# Reading a nanobody interface on DUF385, one edit at a time

The target is a DUF385 domain-containing protein from Candidatus Lokiarchaeota archaeon, possibly one domain of a longer protein. The binder is a nanobody, numbered straight along its chain.

Target sequence: MEKKRRTPLEYRRYEDEIIIFAARGENATWVKNMRAYPKDVEATIGFHTFKPRIEFISEVGQKLKIIKWYIATYAKAARMLFGWDLENDDLETSNFEKLVNLLTMVLLHED

Starting nanobody: QVQLVESGGGPVEAGGSLRLSCAASGRTSSIGTLAWFRQAPGKEREFLSVLTWKRDTTSIADSVKGRFTMSRDPAKITVYLQMNGLKPEDTAVYYCAARGKGQVGMTELAEFFDDWGQGTQVTVSS

Structure prediction before any mutation:
Amino acid sequence: MEKKRRTPLEYRRYEDEIIIFAARGENATWVKNMRAYPKDVEATIGFHTFKPRIEFISEVGQKLKIIKWYIATYAKAARMLFGWDLENDDLETSNFEKLVNLLTMVLLHED
Amino acid sequence: QVQLVESGGGPVEAGGSLRLSCAASGRTSSIGTLAWFRQAPGKEREFLSVLTWKRDTTSIADSVKGRFTMSRDPAKITVYLQMNGLKPEDTAVYYCAARGKGQVGMTELAEFFDDWGQGTQVTVSS
């Protein structure tokens, strides 16, 4: 007997791929479910439903690049998600080490 | 580096209201973000609300949205948590936490806050 769960998530497009950040990191229920049953995942965006190929981003350099892109592109969302303010903080002197280590990032690939 | 002292907790009847205060002292000019968490016995700390200091911008957890409101007094380097419509399940130790300017982190995760108060007990009777 299959049991389906639906979780509404904010997503962004990074280099034309769907990327999702887990605000609660690896403690998020949807992250745990996605890791446990990756082949059972379906994604719906608007009226489009598909089975994504799932990639958890683990490389530190890639995660940092994406975080800096996110901060530069979505300043208001980044301020609320990361507590970092483009107008008050400097990318060159900010400490990203803990965030890079704990932030969960997922790419959803569609063919 | 930064000292945080919570106050305003205590017993309250279900349906009642409390306002918690968190006074910051020490190197308060280094504060970038302040947050409220709570912890019921045997449970993990639960994120409630966060405020970015310079912009006075707040966010609040869905579980308490519409009942709890975070605010600040910039003259005193103090933040508040206004709690209305209190329920027995709100019984917990309430903590104030701070993160410094330039420290990038997840605003809802306790691991990203370096300075913590000792907490104030809120007990909601049915």

Every structure and every outcome here is computed from modeled complexes, not measured.

In the starting model, the nanobody's third loop, CDR3, does most of the work. V104, M106 and F112 lie against a greasy stretch of target that includes F82, F96, L99 and L102, while backbone hydrogen bonds tie the loop to F82, N95 and K98. CDR2 sits to one side, where R55 forms salt bridges with the target's D85 and E87 but also lies close to R79, which carries the same charge. Each candidate below edits the best design so far, called the template.

## 1. G105Q

Q: G105 sits mid-CDR3, where its backbone pairs with the backbone of target F82. Can a long, polar glutamine take its place?

A: The candidate ranks worse, and the template stays. The model finds no placement for Q105 that it trusts. Any residue has a backbone that could pair with F82, so the likelier problem is the room a larger side chain needs.

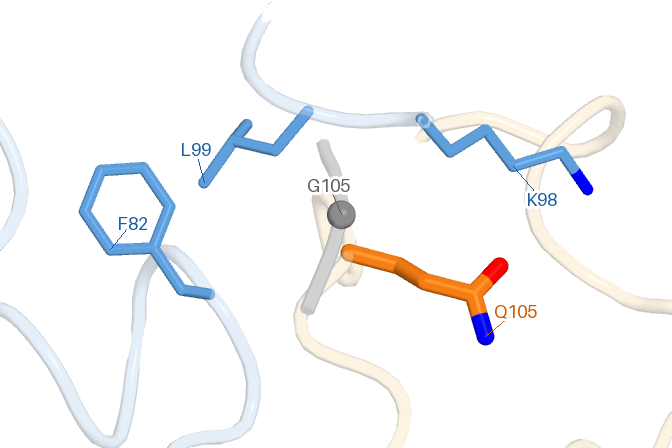
Close-up of G105Q, with the old side chain in gray, the new one in orange and target residues F82, K98 and L99 in blue. These views use one predicted model apiece and draw its polar contacts as dashes; the text goes by what most predictions agree on, which may be fewer bonds.

## 2. R55S + G105S + T107P

Q: R55 in CDR2 bridges to D85 and E87. In CDR3, G105 pairs with F82, and T107 hydrogen-bonds through its side chain to the backbone of M80 and L81, pairs with L81 through its own backbone, and touches F82. What if all three change?

A: By the model, this candidate is less likely to bind, so the template is unchanged. None of the new residues gets a dependable position. Serine cannot replace arginine's charge beside the two acids, which may contribute here, but the edits cannot be told apart.

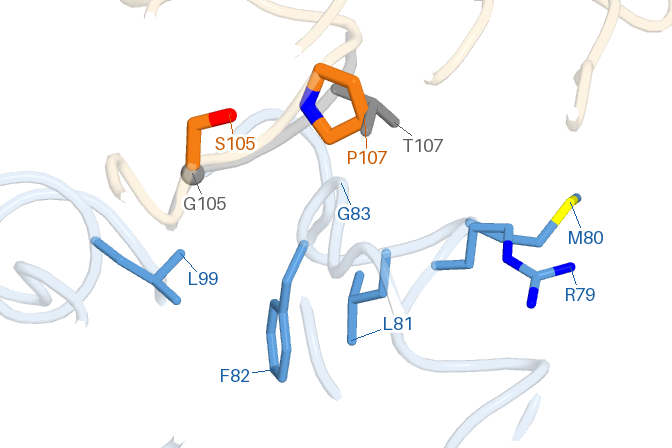
Close-up of T107P and G105S near target residues R79, M80, L81, F82, G83 and L99.

## 3. R55L + S59K + V104H

Q: This candidate swaps R55's charge for grease and gives S59, a CDR2 residue just grazing M80, a positive charge. It also replaces V104, which nestles among F82, W84, N95, F96 and L99 and pairs with N95 through its backbone. Does the trade pay?

A: It is computed to be unfavorable, and the template holds. The model is unsure where all three new side chains go. One plausible factor is that histidine is more polar than valine and suits a largely greasy setting less well.

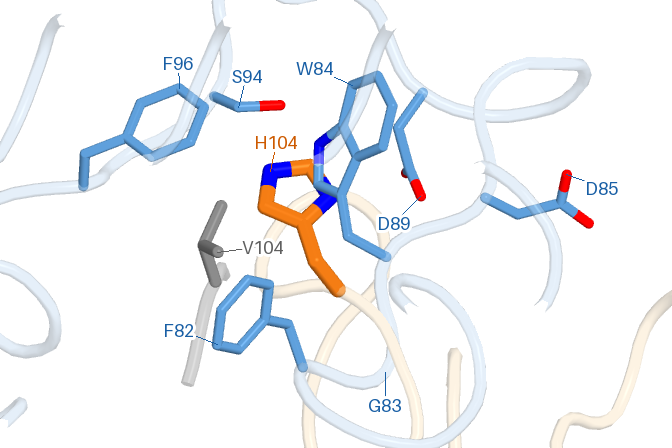
Close-up of V104H, laid onto the earlier design's pose, near target residues F82, G83, W84, D85, D89, S94 and F96.

## 4. M106L + T107G

Q: M106 reaches into a pocket lined by A23, F82, L99 and L103, next door to T107 and its hydrogen bonds to M80 and L81. Can leucine and glycine fill these two CDR3 positions?

A: The pair ranks worse and is not kept. Neither residue settles into a reliable pose. Glycine has no side chain to hold T107's contacts and makes the chain more flexible, which may hurt, though the pair alone cannot show which edit matters.

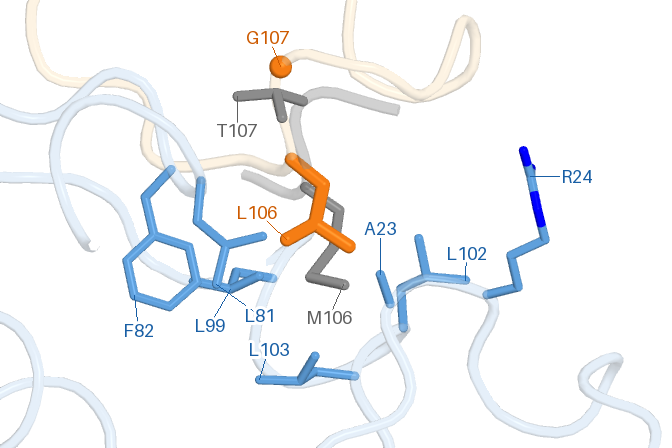
Close-up of M106L and T107G near target residues A23, R24, L81, F82, L99, L102 and L103.

## 5. G32A + R99Q

Q: G32, in CDR1, has no steady contact with the target. R99, at the start of CDR3, hydrogen-bonds through its side chain to the backbone of F82. What happens when they become alanine and glutamine?

A: This candidate ranks better, so both edits join the template. A32 still has no steady contact, and Q99 only brushes K98. Elsewhere, Q103 now touches N95 and D114 forms a salt bridge with K98, while E111 loses its backbone bond to K98. Removing a positive charge near K98 may help, but the edits were not separated.

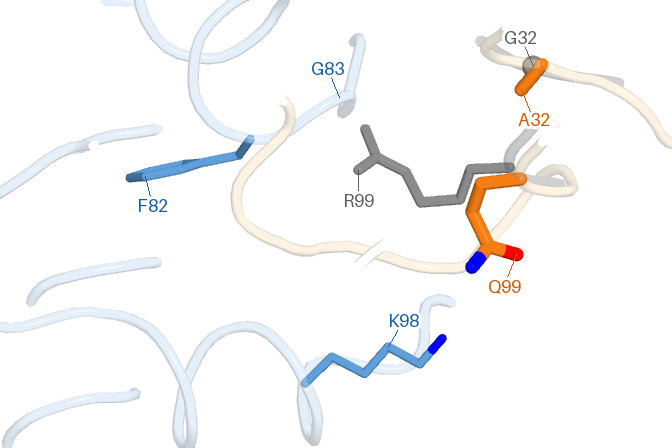
Close-up of R99Q and G32A near target residues F82, G83 and K98.

## 6. M106F + T107M + F112D

Q: In the updated template, M106 touches A23, L81, F82, L99, L102 and L103. T107 keeps its bonds to M80 and L81, and F112, late in CDR3, bonds to K98 through its backbone. Would a bulkier 106, a greasier 107 and an acidic 112 fit?

A: By the model, the candidate is far less likely to bind, and the template stands. No new side chain is placed with confidence. Phenylalanine is stiffer and bulkier than methionine, so it may not fit the crowded spot at 106, but three edits share this result.

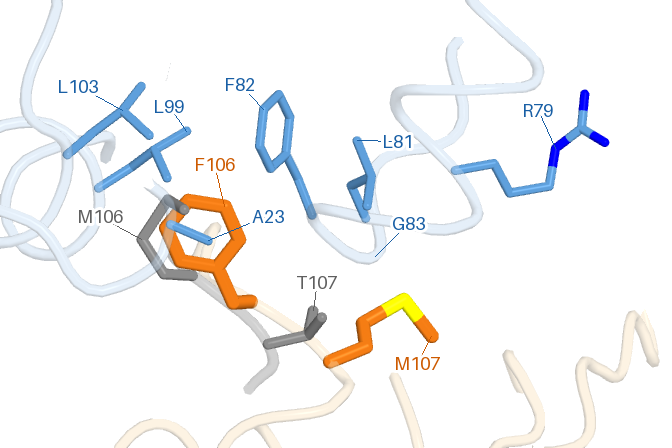
Close-up of M106F and T107M near target residues A23, R79, L81, F82, G83, L99 and L103.

## 7. M106L

Q: Here leucine is tried at 106 with T107 left in place. M106 is surrounded by six target residues, all greasy. Does a shorter, branched side chain serve as well?

A: It is computed to be favorable, and L106 enters the template. The new residue touches the same six target residues: A23, L81, F82, L99, L102 and L103. The contacts therefore do not explain the gain; all they show is that leucine keeps the greasy match.

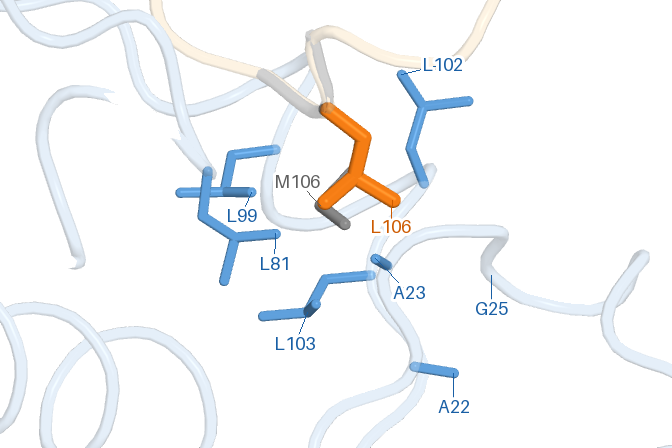
Close-up of M106L near target residues A22, A23, G25, L81, L99, L102 and L103.

## 8. T52R + F113M

Q: T52, in CDR2, rests on M80. F113, near the end of CDR3, has no steady target contact. What do a long, charged arginine and a flexible methionine do here?

A: The candidate ranks far worse, leaving the template as it was. Neither new side chain has a position the model trusts. The contacts offer no clear reason, and the result cannot be pinned on either edit.

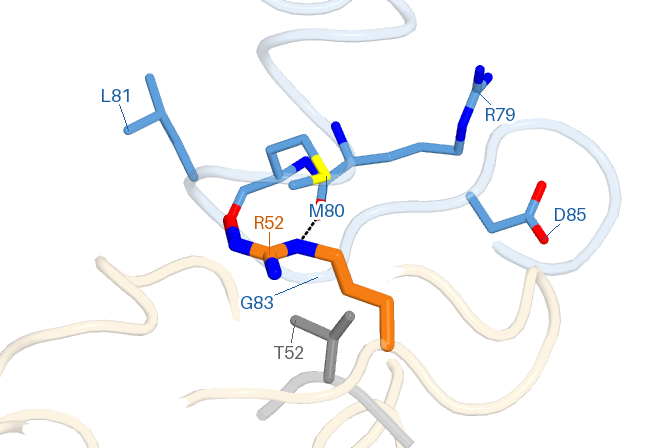
Close-up of T52R near target residues R79, M80, L81, G83 and D85.

## 9. T33N + T52R + T107P

Q: T33 in CDR1 lightly touches G83, T52 rests on M80, and T107 bonds to M80 and L81 while touching F82. How does the template respond to asparagine, arginine and proline at these positions?

A: This one ranks far better, and all three edits carry forward. Surprisingly, N33 and P107 have no steady contact, and R52 lies near R79, a like charge. But the whole pose shifts: K101 now touches N88, V104 reaches D89, and L106 pairs with F82 through its backbone. R55 loses its contacts with R79 and D85. The new CDR3 contacts may underlie the gain, though no single edit can claim it.

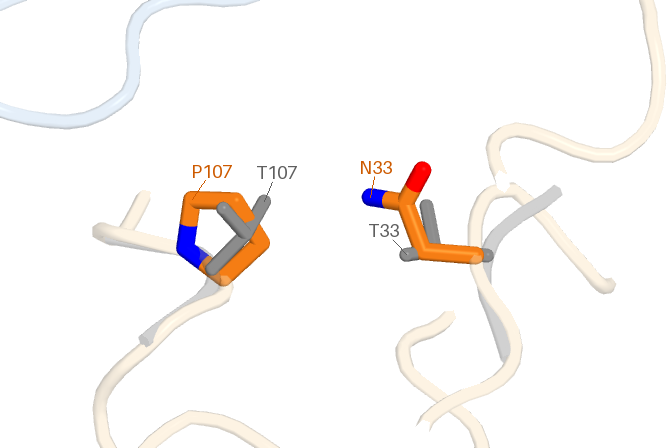
Close-up of T107P and T33N, with the old binder laid onto the new pose and no target residue close enough to be drawn.

## 10. F112L

Q: In the shifted pose, F112 lies across K98, L99 and L102. Leucine is greasy too, but smaller and not aromatic. Is it enough?

A: The edit is computed to be strongly unfavorable, so F112 remains. L112 touches only K98. Q103 gains a contact with K98, but K101 loses N88 and G102's backbone loses its bond to D89. The likely reason is size: leucine covers less of the surface than the broad aromatic ring.

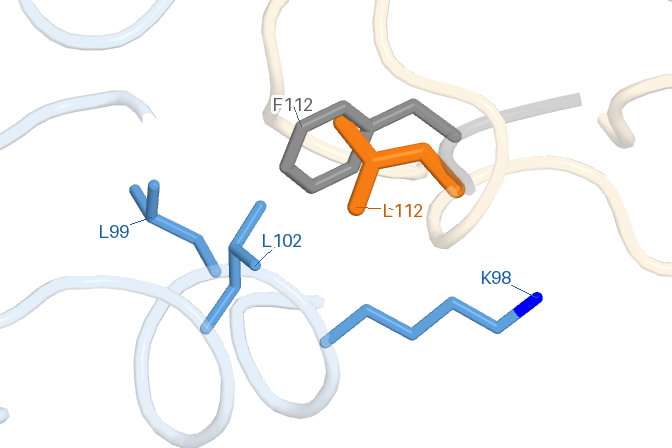
Close-up of F112L near target residues K98, L99 and L102.

## 11. R52S + L106S + E111Q

Q: R52 sits near R79, L106 rests on L81, F82 and G83 while pairing with F82, and E111 bonds to K98 through its backbone. What is left when two serines and a glutamine come in?

A: By the model, binding is far less likely, and the template keeps its residues. S106 still pairs with F82 but loses its side-chain packing, and S52 touches nothing steadily. Q111 keeps the backbone bond to K98. R55 regains a salt bridge with D85, while L109 drops its contact with R24. Small, polar serine is probably a poor filler for the greasy spot at 106, although the edits came together.

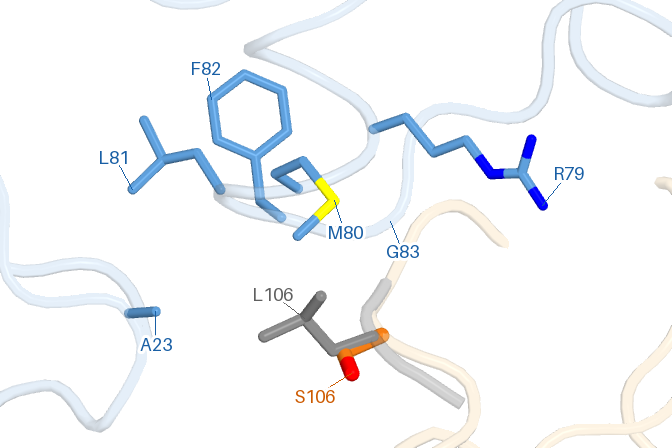
Close-up of L106S near target residues A23, R79, M80, L81, F82 and G83.

## 12. L109E + F112H

Q: L109, in CDR3, lies against R24, and F112 covers K98, L99 and L102. Could an acid facing R24 and a histidine facing the helix do better?

A: The pair ranks far worse and is dropped. Neither side chain is confidently placed, so the opposite charges of E109 and R24 bring no dependable contact. Histidine is smaller and more polar than phenylalanine, a likely handicap against two leucines, but the edits are not separated.

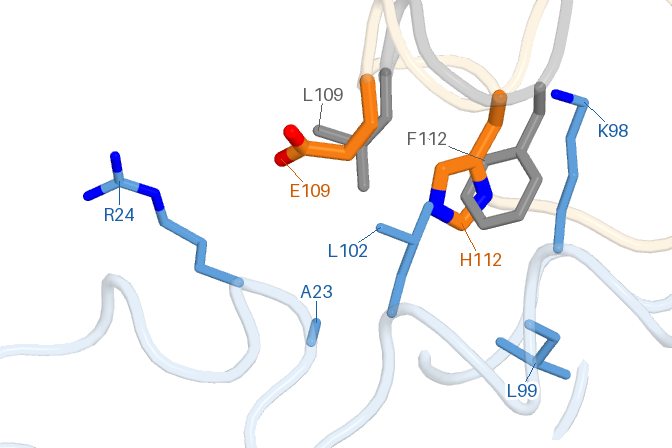
Close-up of F112H and L109E near target residues A23, R24, K98, L99 and L102.

## 13. R55D + D56G + F113M

Q: R55 now reaches only E87, through packing and a salt bridge. Its neighbor D56 has no steady contact, and F113 just grazes K98. What if CDR2 gives up this arginine while 56 becomes glycine and 113 methionine?

A: The candidate ranks better, and the template takes on all three edits. D55 and G56 make no steady contact, and M113 still only grazes K98. R52, however, now forms salt bridges with both D85 and E87, and A32 touches N88; L106 loses G83. Perhaps removing one arginine leaves the acids to the other, though the edits share the credit.

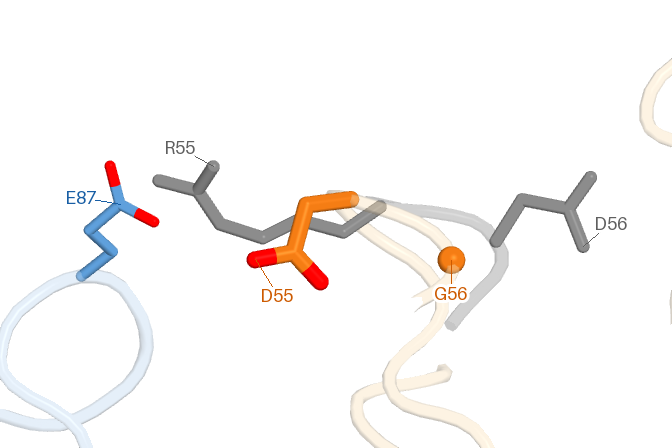
Close-up of R55D and D56G near target residue E87.

## 14. A32G

Q: A32, in CDR1, now touches N88. Does its small methyl group matter?

A: The edit ranks about the same, and the template keeps alanine. G32 barely meets N88. So little side chain is lost that a flat result is unsurprising.

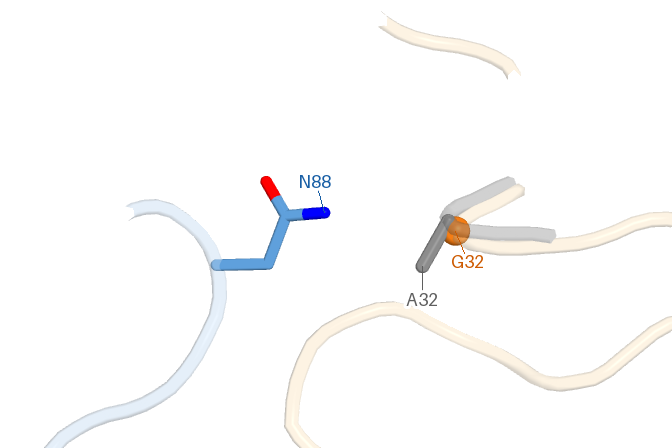
Close-up of A32G near target residue N88.

## 15. R52K + G102K + L106E

Q: R52 bridges to D85 and E87. G102 uses its backbone to pair with N88 and N95 and to bond with D89, and L106 touches L81 and F82 while pairing with F82. Can two lysines and a glutamate stand in?

A: This is computed to be strongly unfavorable, and the template is untouched. The model cannot settle any of the three. Glutamate's charge is probably costly against L81 and F82, but the other two edits may also contribute.

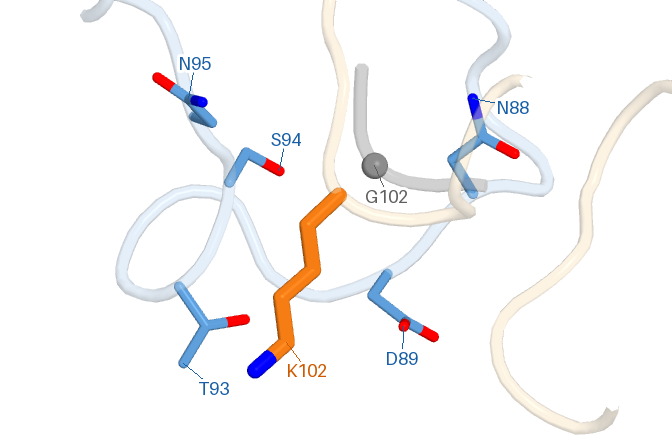
Close-up of G102K near target residues N88, D89, T93, S94 and N95.

## 16. G102S + V104P

Q: G102 holds N88, D89 and N95 through its backbone. V104 touches W84, D89 and F96 and pairs with N95. How do a small serine and a rigid proline manage?

A: The candidate ranks far worse and goes no further. S102 keeps only its pairing with N95. P104 touches W84, S94 and F96 but no longer pairs with N95, and L109 loses R24. Proline's ring limits backbone hydrogen bonding, which may account for part of the loss.

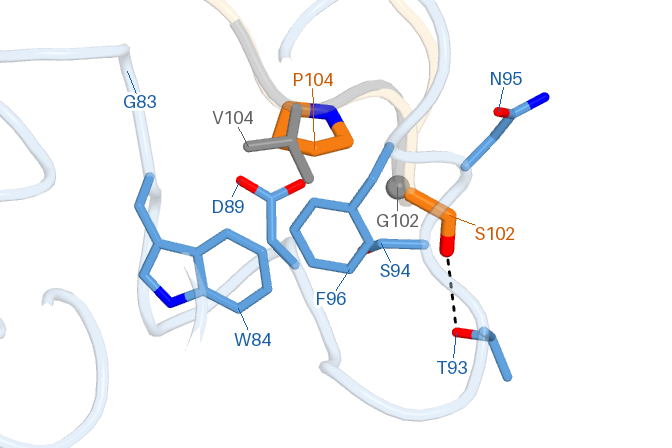
Close-up of V104P and G102S near target residues G83, W84, D89, T93, S94, N95 and F96.

## 17. K54L

Q: K54, in CDR2, lies along E87. Does its positive charge matter there, or would a greasy leucine do?

A: By the model, the edit is about as likely to bind as the template, which stays as it is. L54 still touches E87. The lysine's charge seems to add little here.

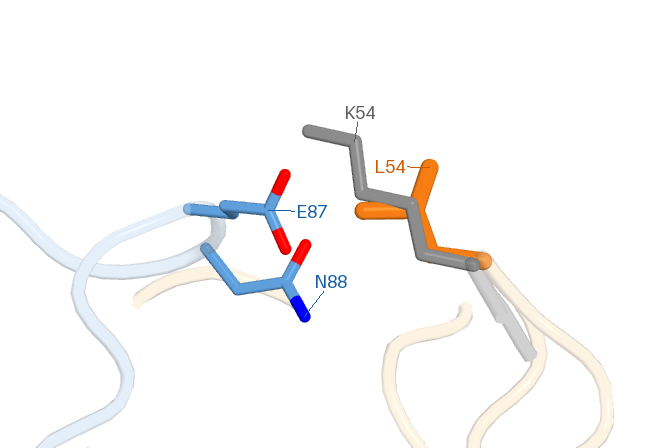
Close-up of K54L near target residues E87 and N88.

## 18. G102S + V104H + E111W

Q: This candidate returns to G102 and V104, with their backbone ties to N88, D89 and N95, and adds E111, whose backbone bonds to K98. Do serine, histidine and a large tryptophan suit this stretch?

A: They are far less likely to bind, by the model, and the template does not change. No new residue has a trustworthy pose. Polar histidine is probably a weaker match than valine for W84 and F96, but the result belongs to all three edits.

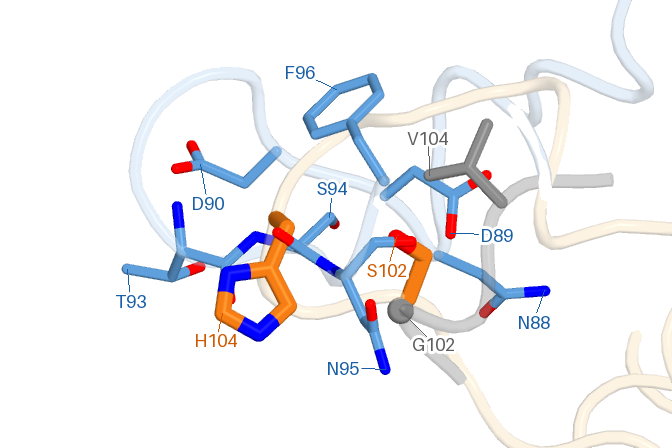
Close-up of V104H and G102S, laid onto the earlier design's pose, near target residues N88, D89, D90, T93, S94, N95 and F96.

## 19. V104P + L106F + L109T

Q: V104 and L106 combine greasy contacts with backbone pairing to N95 and F82, and L109 touches R24. Can proline, phenylalanine and threonine replace them?

A: The candidate ranks far worse, so the template stands. P104 touches W84, D89, S94, F96 and L99 but loses its pairing with N95. F106 only skims F82 and G83, and T109 has no steady contact, although Q103 gains one with N95. Phenylalanine may be too bulky for leucine's place, but the edits cannot be ranked among themselves.

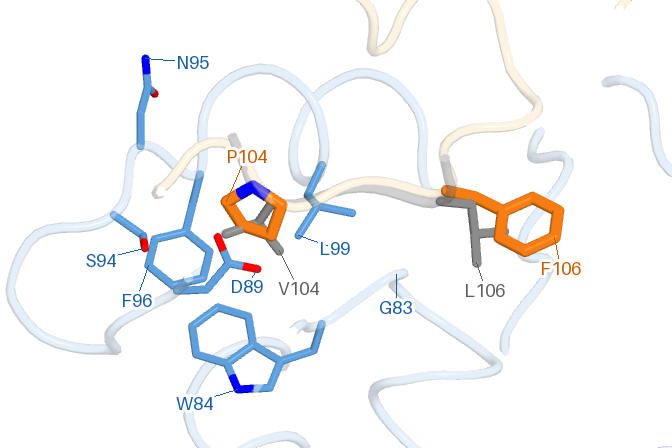
Close-up of V104P and L106F near target residues G83, W84, D89, S94, N95, F96 and L99.

## The best design

The template after candidate 13 remains the best. It differs from the start by G32A, T33N, T52R, R55D, D56G, R99Q, M106L, T107P and F113M. It ranks far better than the starting design, with a confidently predicted interface; whether it really binds is unknown.

Final nanobody: QVQLVESGGGPVEAGGSLRLSCAASGRTSSIANLAWFRQAPGKEREFLSVLRWKDGTTSIADSVKGRFTMSRDPAKITVYLQMNGLKPEDTAVYYCAAQGKGQVGLPELAEFMDDWGQGTQVTVSS

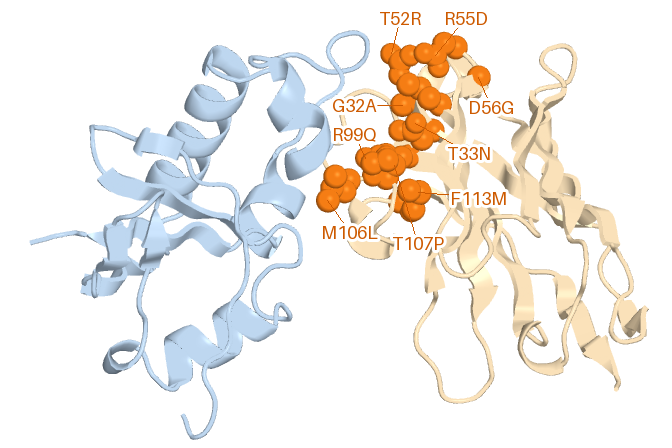
The whole final complex, with the target in pale blue, the binder in pale orange and the side chains that differ from the start as orange spheres.

## What this target wants from a binder

The predictions favor a CDR3 that pairs greasy side chains with backbone hydrogen bonds. The clearest position is 112, which wants a broad aromatic over K98, L99 and L102: leucine alone ranks far worse, and aspartate and histidine also sit in far worse candidates. Position 106 wants a medium-sized greasy residue against L81 and F82. Leucine beats methionine there on its own, while candidates with phenylalanine, serine or glutamate rank far worse.

Valine suits 104, between W84 and F96 and paired with N95; histidine and proline appear only in losing combinations. Glycine is favored at 105, where glutamine alone ranks worse, and probably at 102, though that position was never tested alone. Leucine at 109 looks worth keeping beside R24, with the same doubt. At 111 the backbone makes the contact, so the side chain's role is unclear.

In CDR2, the acids D85 and E87 favor a positive partner, which the final model places at 52 rather than 55. Context matters, though: T52R, T107P and F113M each appear in both losing and winning combinations. Positions 32 and 54 tolerate the single changes tried. Above all, the predictions advise against putting charge or extra bulk at 106, shrinking the aromatic at 112, or crowding the glycine at 105.